A methionine, approached by the nanobody's CDR1, CDR3 and framework alike, marked the largely helical site on the target, a HEPN domain-containing protein from Streptomyces.

Target sequence: MTRWNQGRATVDALIDSGGLERAPASQQAAEAELVRARTHVGSARQLAATDPEGAYTLAYDAARRALAAVLQNQGLRATSRGGHTVIYEAVRAQLDPPLGSMLRPFNRMRARRNEVE

Starting nanobody: QVQLQESGGGLVQAGGSLRLSCAASGSIGSILAFGWYRQAPGKEREFVAGIFLFAITDYADSVKGRFTISRDNDTVYLQMNSLKPEDTAVYYCAALKLLPVSEGESYDYWGQGTQVTVSS

This is the structural model for those sequences.
Amino acid sequence: MTRWNQGRATVDALIDSGGLERAPASQQAAEAELVRARTHVGSARQLAATDPEGAYTLAYDAARRALAAVLQNQGLRATSRGGHTVIYEAVRAQLDPPLGSMLRPFNRMRARRNEVE
Amino acid sequence: QVQLQESGGGLVQAGGSLRLSCAASGSIGSILAFGWYRQAPGKEREFVAGIFLFAITDYADSVKGRFTISRDNDTVYLQMNSLKPEDTAVYYCAALKLLPVSEGESYDYWGQGTQVTVSS
Repeated sequence: MTRWNQGRATVDALIDSGGLERAPASQQAAEAELVRARTHVGSARQLAATDPEGAYTLAYDAARRALAAVLQNQGLRATSRGGHTVIYEAVRAQLDPPLGSMLRPFNRMRARRNEVE
Repeated sequence: QVQLQESGGGLVQAGGSLRLSCAASGSIGSILAFGWYRQAPGKEREFVAGIFLFAITDYADSVKGRFTISRDNDTVYLQMNSLKPEDTAVYYCAALKLLPVSEGESYDYWGQGTQVTVSS
């Protein structure tokens, strides 16, 4: 098994702790979600000057859905126990080092959102 | 597969500007993010700038306000202004393809690198 060769220990631990669960993989659903996420980020940019909080919410949700789609393509899904943090951690573990920094925008947005809520 | 080719590096005086380009080709439709990394001699490769989902940008603190990442179709740019000798490094373009369509297909892709040298 080499689908998530890097970060396997982290993914397995998240499954064992109940934050992440196996689910039927669907490449078509994952690709559709990625297209939708890109569209929503584009919309957020259009809103940024006039409705910055709405733009932020839309961009964050789009980013979260894009990362969840990566996991869905791998046959994985975050549980309600795991939440948004598990999505980020599961994807980052597969990329870091060295590419986890490219996900910094998502983690920054997630952290700010948690402070407001 | 995704192929990345950097261009635009070179020698420039401190205070000058350069624009790096990264042409992406192949199966680029499932690319989640592009980024620029750099590596100076004797140092670890470090993050410089990234563009997530076509539009959401981030920068290393050392380059904020001086560097700008952008994307136009299949080409990613790094505009580097107010260059300092400390910016001297090999600059690498990177792409994250997080929806591989074939078994064995990689999640990350890197260019060959382009040298940037800033003389004092």

All structures and effects described here were predicted computationally, and none was checked by experiment. Residues are numbered sequentially along each chain, without an antibody numbering scheme.

That methionine, target Met102, formed a hydrophobic patch with Leu95 and Leu99. The binder's CDR2 covered target Val41, Ala63 and Pro105, bordered by arginines, while CDR3 reached target Glu31 and Leu34. Each design was compared with the best so far, called the working design.

I56L+D58K, in CDR2, was predicted to weaken binding. Binder Ile56 had rested against target Val41, Pro105 and Met109, whereas leucine only grazed the surface. Replacing Asp58 removed salt bridges to target Arg104 and Arg108 and put a positive charge beside Arg104. Either poorer packing or repulsion could have been responsible.

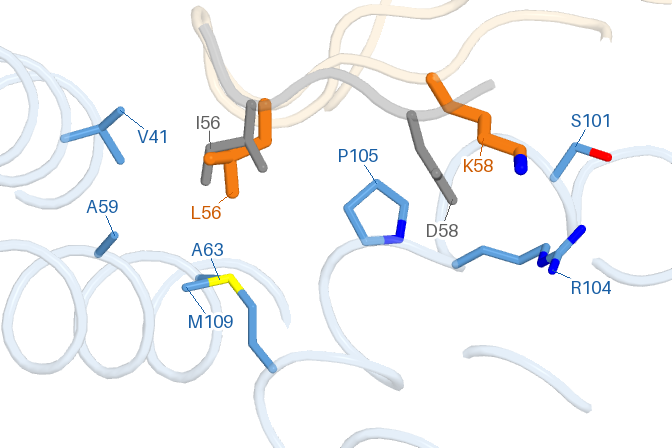
I56L+D58K near target Arg104, Pro105 and Met109, with old side chains gray, new ones orange and target residues blue. Here and below, any dashes link polar atoms that lie close in one sampled model; only those that persist from model to model count as bonds in the text.

S30A, in CDR1, left predicted binding about the same and was not kept. Serine had brushed target Leu34 and Arg38, and alanine brushed only Leu34, suggesting that the hydroxyl contributed little.

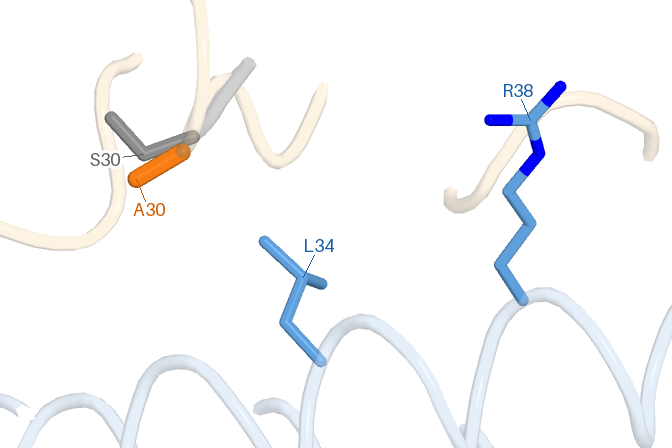
S30A beside target Leu34 and Arg38.

The CDR3 change Y107M made no appreciable difference to predicted binding. A hydrogen bond to target Gln74 gave way to nonpolar contact with Leu95, possibly an even exchange, although binder Ala33 also lost touch with target Met102. Tyrosine stayed.

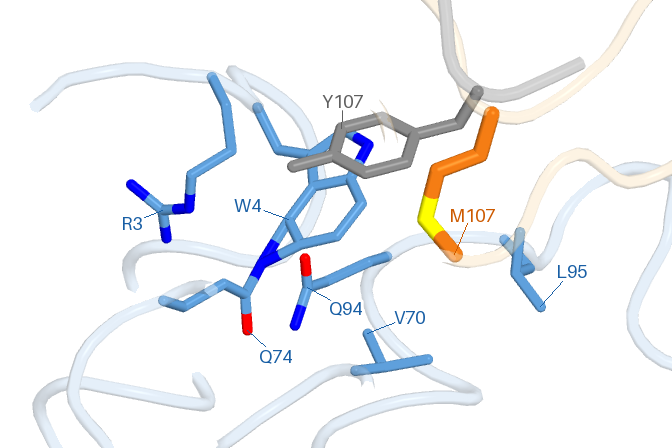
Y107M with target Gln74 and Leu95.

L98A, also in CDR3, was predicted to improve binding and entered the working design. Leucine had lain against target Val70 and Leu95; alanine met Leu34 instead, and the backbone hydrogen bond from binder Ile31 to target Arg38 disappeared. These contacts did not explain the gain, though a smaller side chain may have let the loop settle more easily.

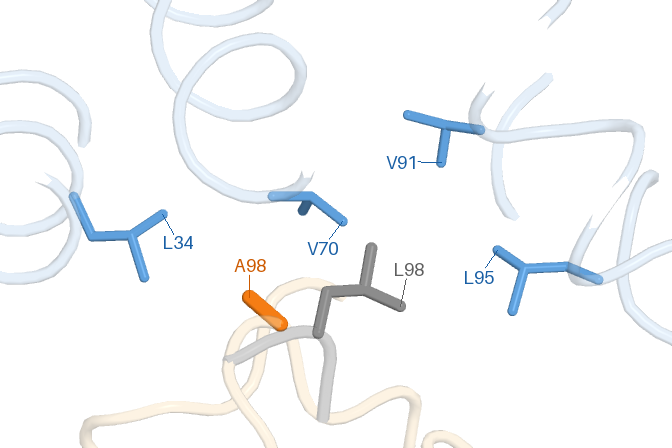
L98A among target Leu34, Val70 and Leu95.

With Y107W, binding was predicted to weaken. Tyrosine had touched target Arg3 and Leu95 and hydrogen-bonded to Gln74. Tryptophan lay against target Pro98, Leu99 and Met102 in a shifted pose, and hydrogen bonds from binder Gly29 and Tyr37 were lost. The larger ring may not have fitted the original arrangement.

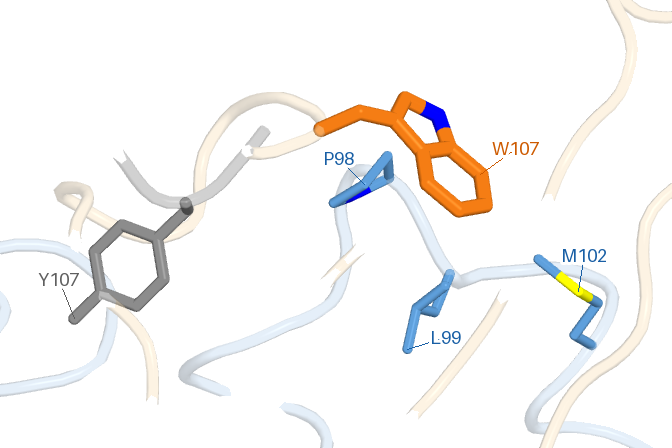
Y107W near target Pro98, Leu99 and Met102, with the old binder laid onto the new pose.

L99N, in the binder's CDR3, was predicted to impair binding. Leucine had contacted target Ala30, Glu31, Leu34 and Asn73. Asparagine retained only Asn73 of these and added a hydrogen bond to Gln27, while the pose moved and binder Gly29 and Tyr37 lost their hydrogen bonds. A polar amide apparently could not replace the nonpolar surface along this helix.

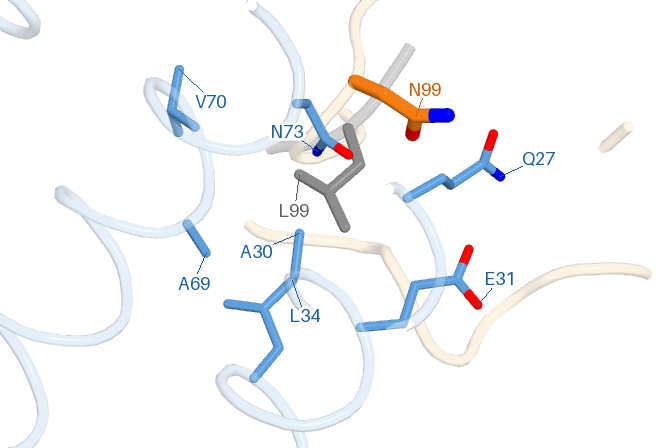
L99N with target Gln27, Ala30, Glu31, Leu34 and Asn73.

L96I was predicted to strengthen binding and was carried forward alongside L98A. In the working design, this CDR3 leucine had touched target Leu95 and Leu99; isoleucine also reached Met102. Binder Leu32 and Phe47 gained contacts with target Leu67 and Met102, respectively. Branching closer to the backbone probably suited the shape of the hydrophobic patch.

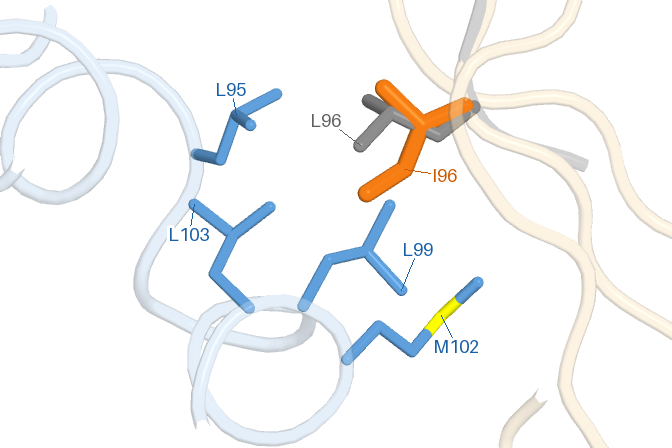
L96I against target Leu95, Leu99 and Met102.

The CDR3 pair L99I+V101R was predicted to improve binding, and both changes joined the working design. Binder Ile99 preserved the leucine's contacts and added target Gln27. At binder position 101, valine's contact with Gln27 was replaced by an arginine salt bridge to target Glu31. This design alone could not separate packing from charge.

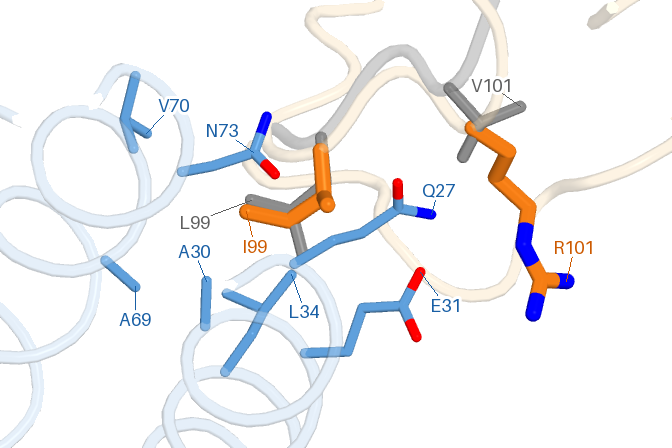
L99I+V101R with target Gln27, Glu31, Leu34 and Asn73.

Predicted binding held level with L32I+A55I, which was set aside. Binder residue 32, in CDR1, moved from target Leu67 to Ala66, while residue 55, in CDR2, left target Arg45 without finding a stable partner. Contacts gained and lost elsewhere may have balanced.

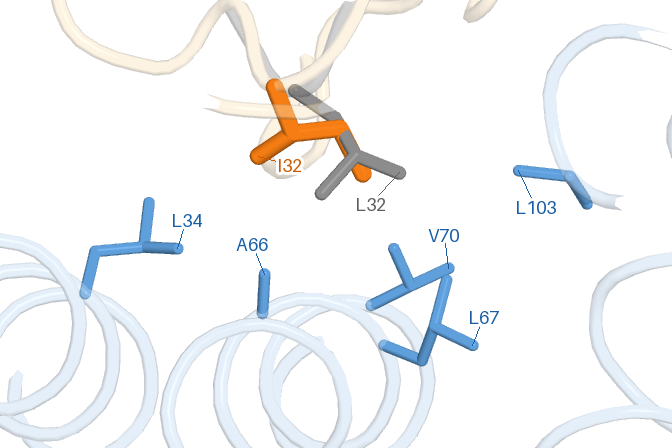
L32I near target Ala66 and Leu67.

F52L, in CDR2, had little effect on predicted binding and was not adopted. Phenylalanine had fitted against target Ala63, Leu67 and Pro105, whereas leucine made only glancing contacts. Binder Leu32 and Leu53 newly reached target Ala66 and Ala62, perhaps compensating for the missing ring.

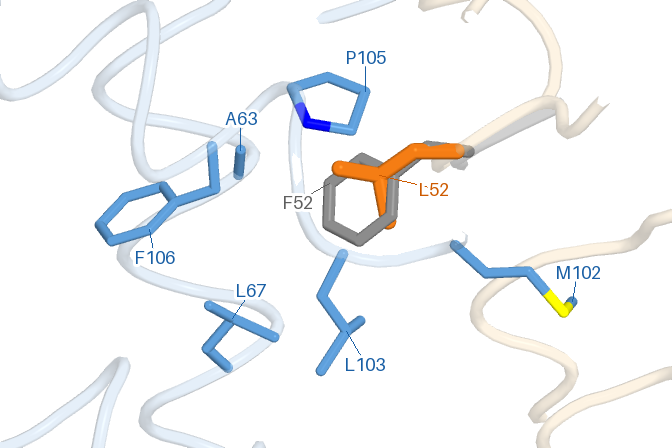
F52L among target Ala63, Leu67 and Pro105.

G29S was neutral for predicted binding, so glycine remained. This CDR1 position hydrogen-bonded to target Arg38 through its backbone, which serine did too. A new salt bridge between binder Asp108 and target Arg3 brought no evident benefit.

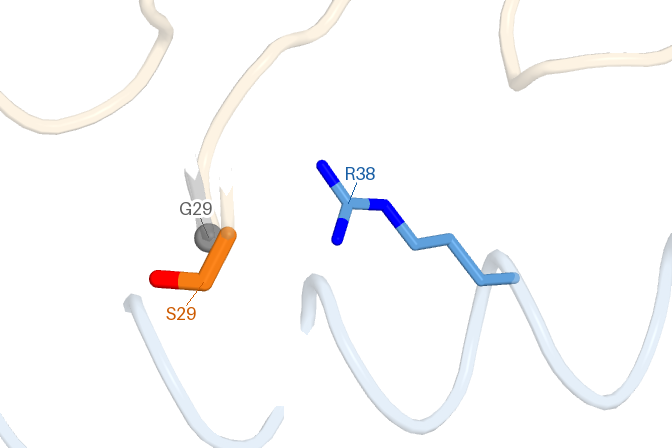
G29S beside target Arg38.

After F54M, in CDR2, predicted binding was essentially unchanged, and the working design stood. The phenyl ring had leaned on target Arg38, while methionine made no lasting contact, implying that the ring was dispensable.

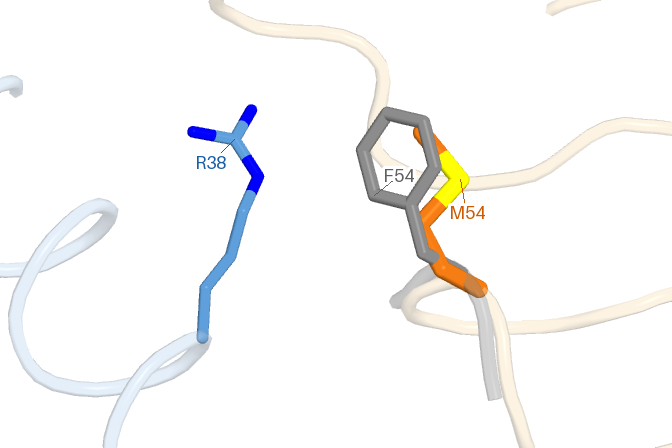
F54M with target Arg38.

F54E+D58S was predicted to impair binding. Binder Glu54 formed a salt bridge with target Arg38, but Ser58 traded the bridges to target Arg104 and Arg108 for a hydrogen bond to the backbone of target Ser101. Binder Arg71 also came near the like-charged Arg38. Loss of the aspartate was a plausible cause, consistent with I56L+D58K, although neither design isolated it.

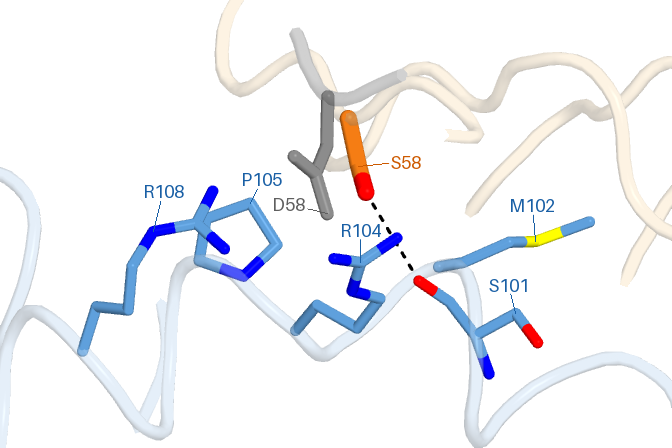
D58S near target Ser101, Arg104, Pro105 and Arg108.

Changing the binder by I99M was predicted to weaken binding. Methionine still touched target Ala30, Glu31, Leu34 and Asn73 but no longer Gln27. Hydrophobicity alone therefore seemed insufficient, and the stiffer, branched isoleucine probably fitted this surface better.

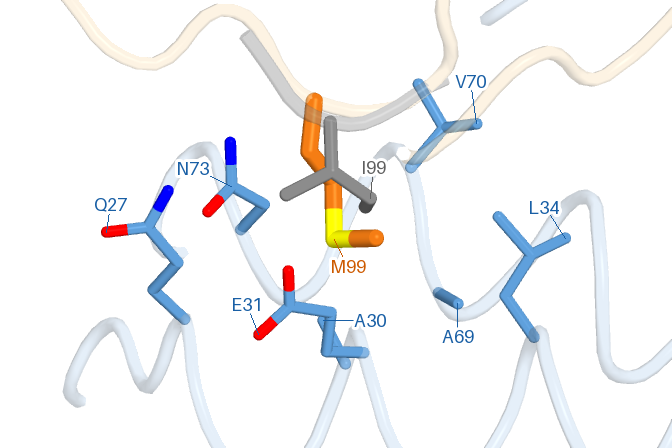
I99M against target Gln27, Ala30, Glu31, Leu34 and Asn73.

G104S+D108A, in CDR3, was predicted neither to improve nor to impair binding and was dropped. Binder position 104 had no persistent target contact with either residue. Ala108 kept only a trace of the aspartate's contact with target Leu99, apparently at little cost.

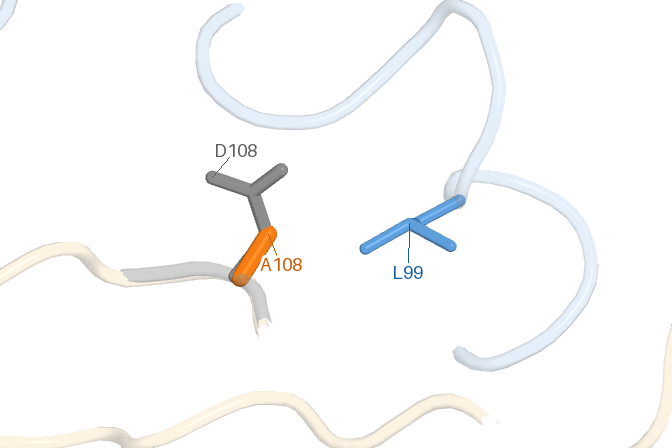
D108A beside target Leu99.

D108L left predicted binding where it was, and aspartate was retained. Leucine extended the contact from target Leu99 to Leu95 and Pro98, and binder Ala94 also met target Leu99. Although chemically well matched, the added packing brought no gain, suggesting a tolerant position.

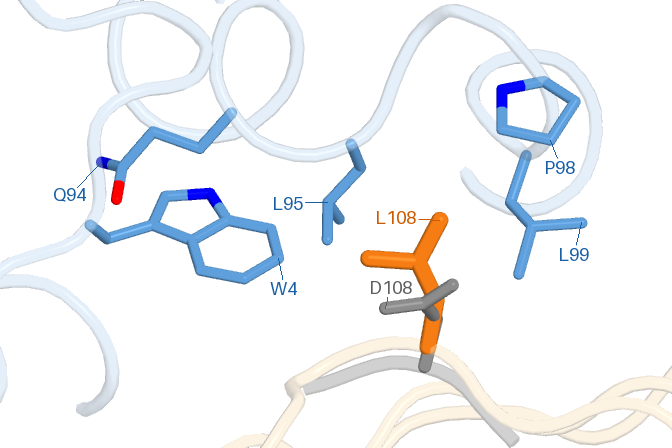
D108L with target Leu95, Pro98 and Leu99.

The binder change R101S produced no clear shift in predicted binding and was not carried forward. The salt bridge to target Glu31 vanished, and serine merely skimmed Gln27. The earlier gain from L99I+V101R thus more likely came from the isoleucine.

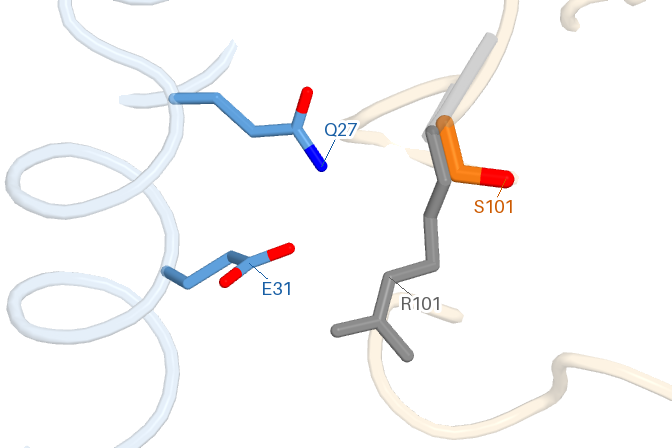
R101S near target Gln27 and Glu31.

G29K+L53I was predicted to bind about as well as the working design, which stayed in place. Binder Lys29 maintained the backbone hydrogen bond to target Arg38. In CDR2, Ile53 kept target Val41 and Ala63 and exchanged Ala66 for Ala62, a similar nonpolar setting, while binder Leu32 picked up Ala66.

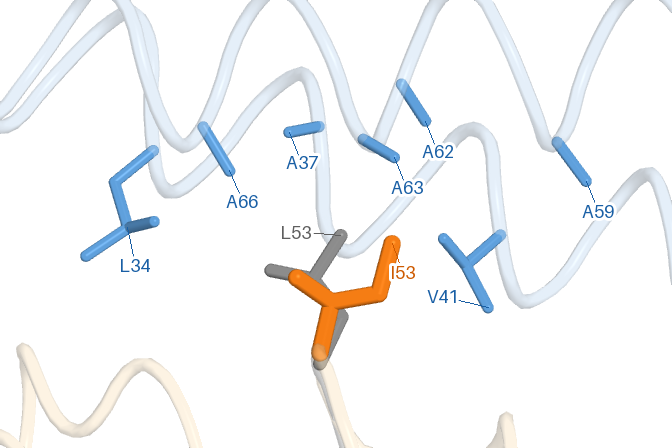
L53I among target Val41, Ala62, Ala63 and Ala66.

F54W+A55I scarcely altered predicted binding and was not retained. The larger CDR2 side chains preserved their respective contacts with target Arg38 and Arg45, and both reached Val41. Binder Leu53 lost its own contact with Val41, so the added bulk may simply have redistributed the packing.

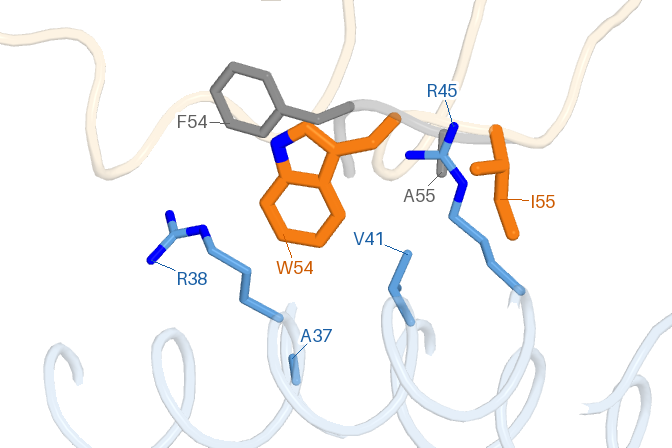
F54W+A55I with target Arg38, Val41 and Arg45.

The best design overall was L96I+L98A+L99I+V101R. Together, these CDR3 changes were predicted to strengthen binding greatly relative to the start, with moderate confidence in the modelled interface.

Final nanobody: QVQLQESGGGLVQAGGSLRLSCAASGSIGSILAFGWYRQAPGKEREFVAGIFLFAITDYADSVKGRFTISRDNDTVYLQMNSLKPEDTAVYYCAAIKAIPRSEGESYDYWGQGTQVTVSS

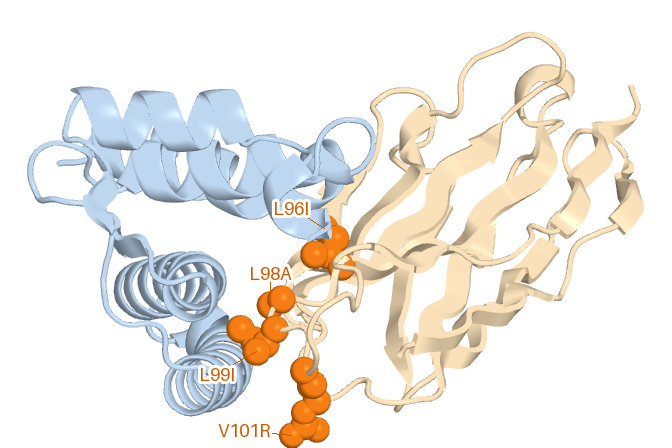
The final complex, with the target pale blue, the binder pale orange and side chains that differ from the start as orange spheres.

Against this target, the predictions favored well-shaped hydrophobic side chains in CDR3: isoleucine at binder position 96 against target Leu95, Leu99 and Met102, a small alanine at binder position 98, and isoleucine at binder position 99 along the target surface from Gln27 to Leu34. They also supported keeping binder Asp58 opposite target Arg104 and Arg108, with Ile56 nearby, although that evidence came from paired changes. Binder position 107 accepted tyrosine or methionine. The framework aromatics Tyr37, Phe47 and Trp110 covered the target stretch from Pro98 to Arg104 but were never varied.

The predictions disfavored asparagine or methionine at binder position 99, tryptophan at 107, and the designs that removed the negative charge at 58. Binder positions 29, 30, 54, 101 and 108 tolerated substitution, and extra bulk at 54, 55 or 108 offered no advantage. Fit against the target's helices appeared to matter more to predicted binding than simply adding contacts.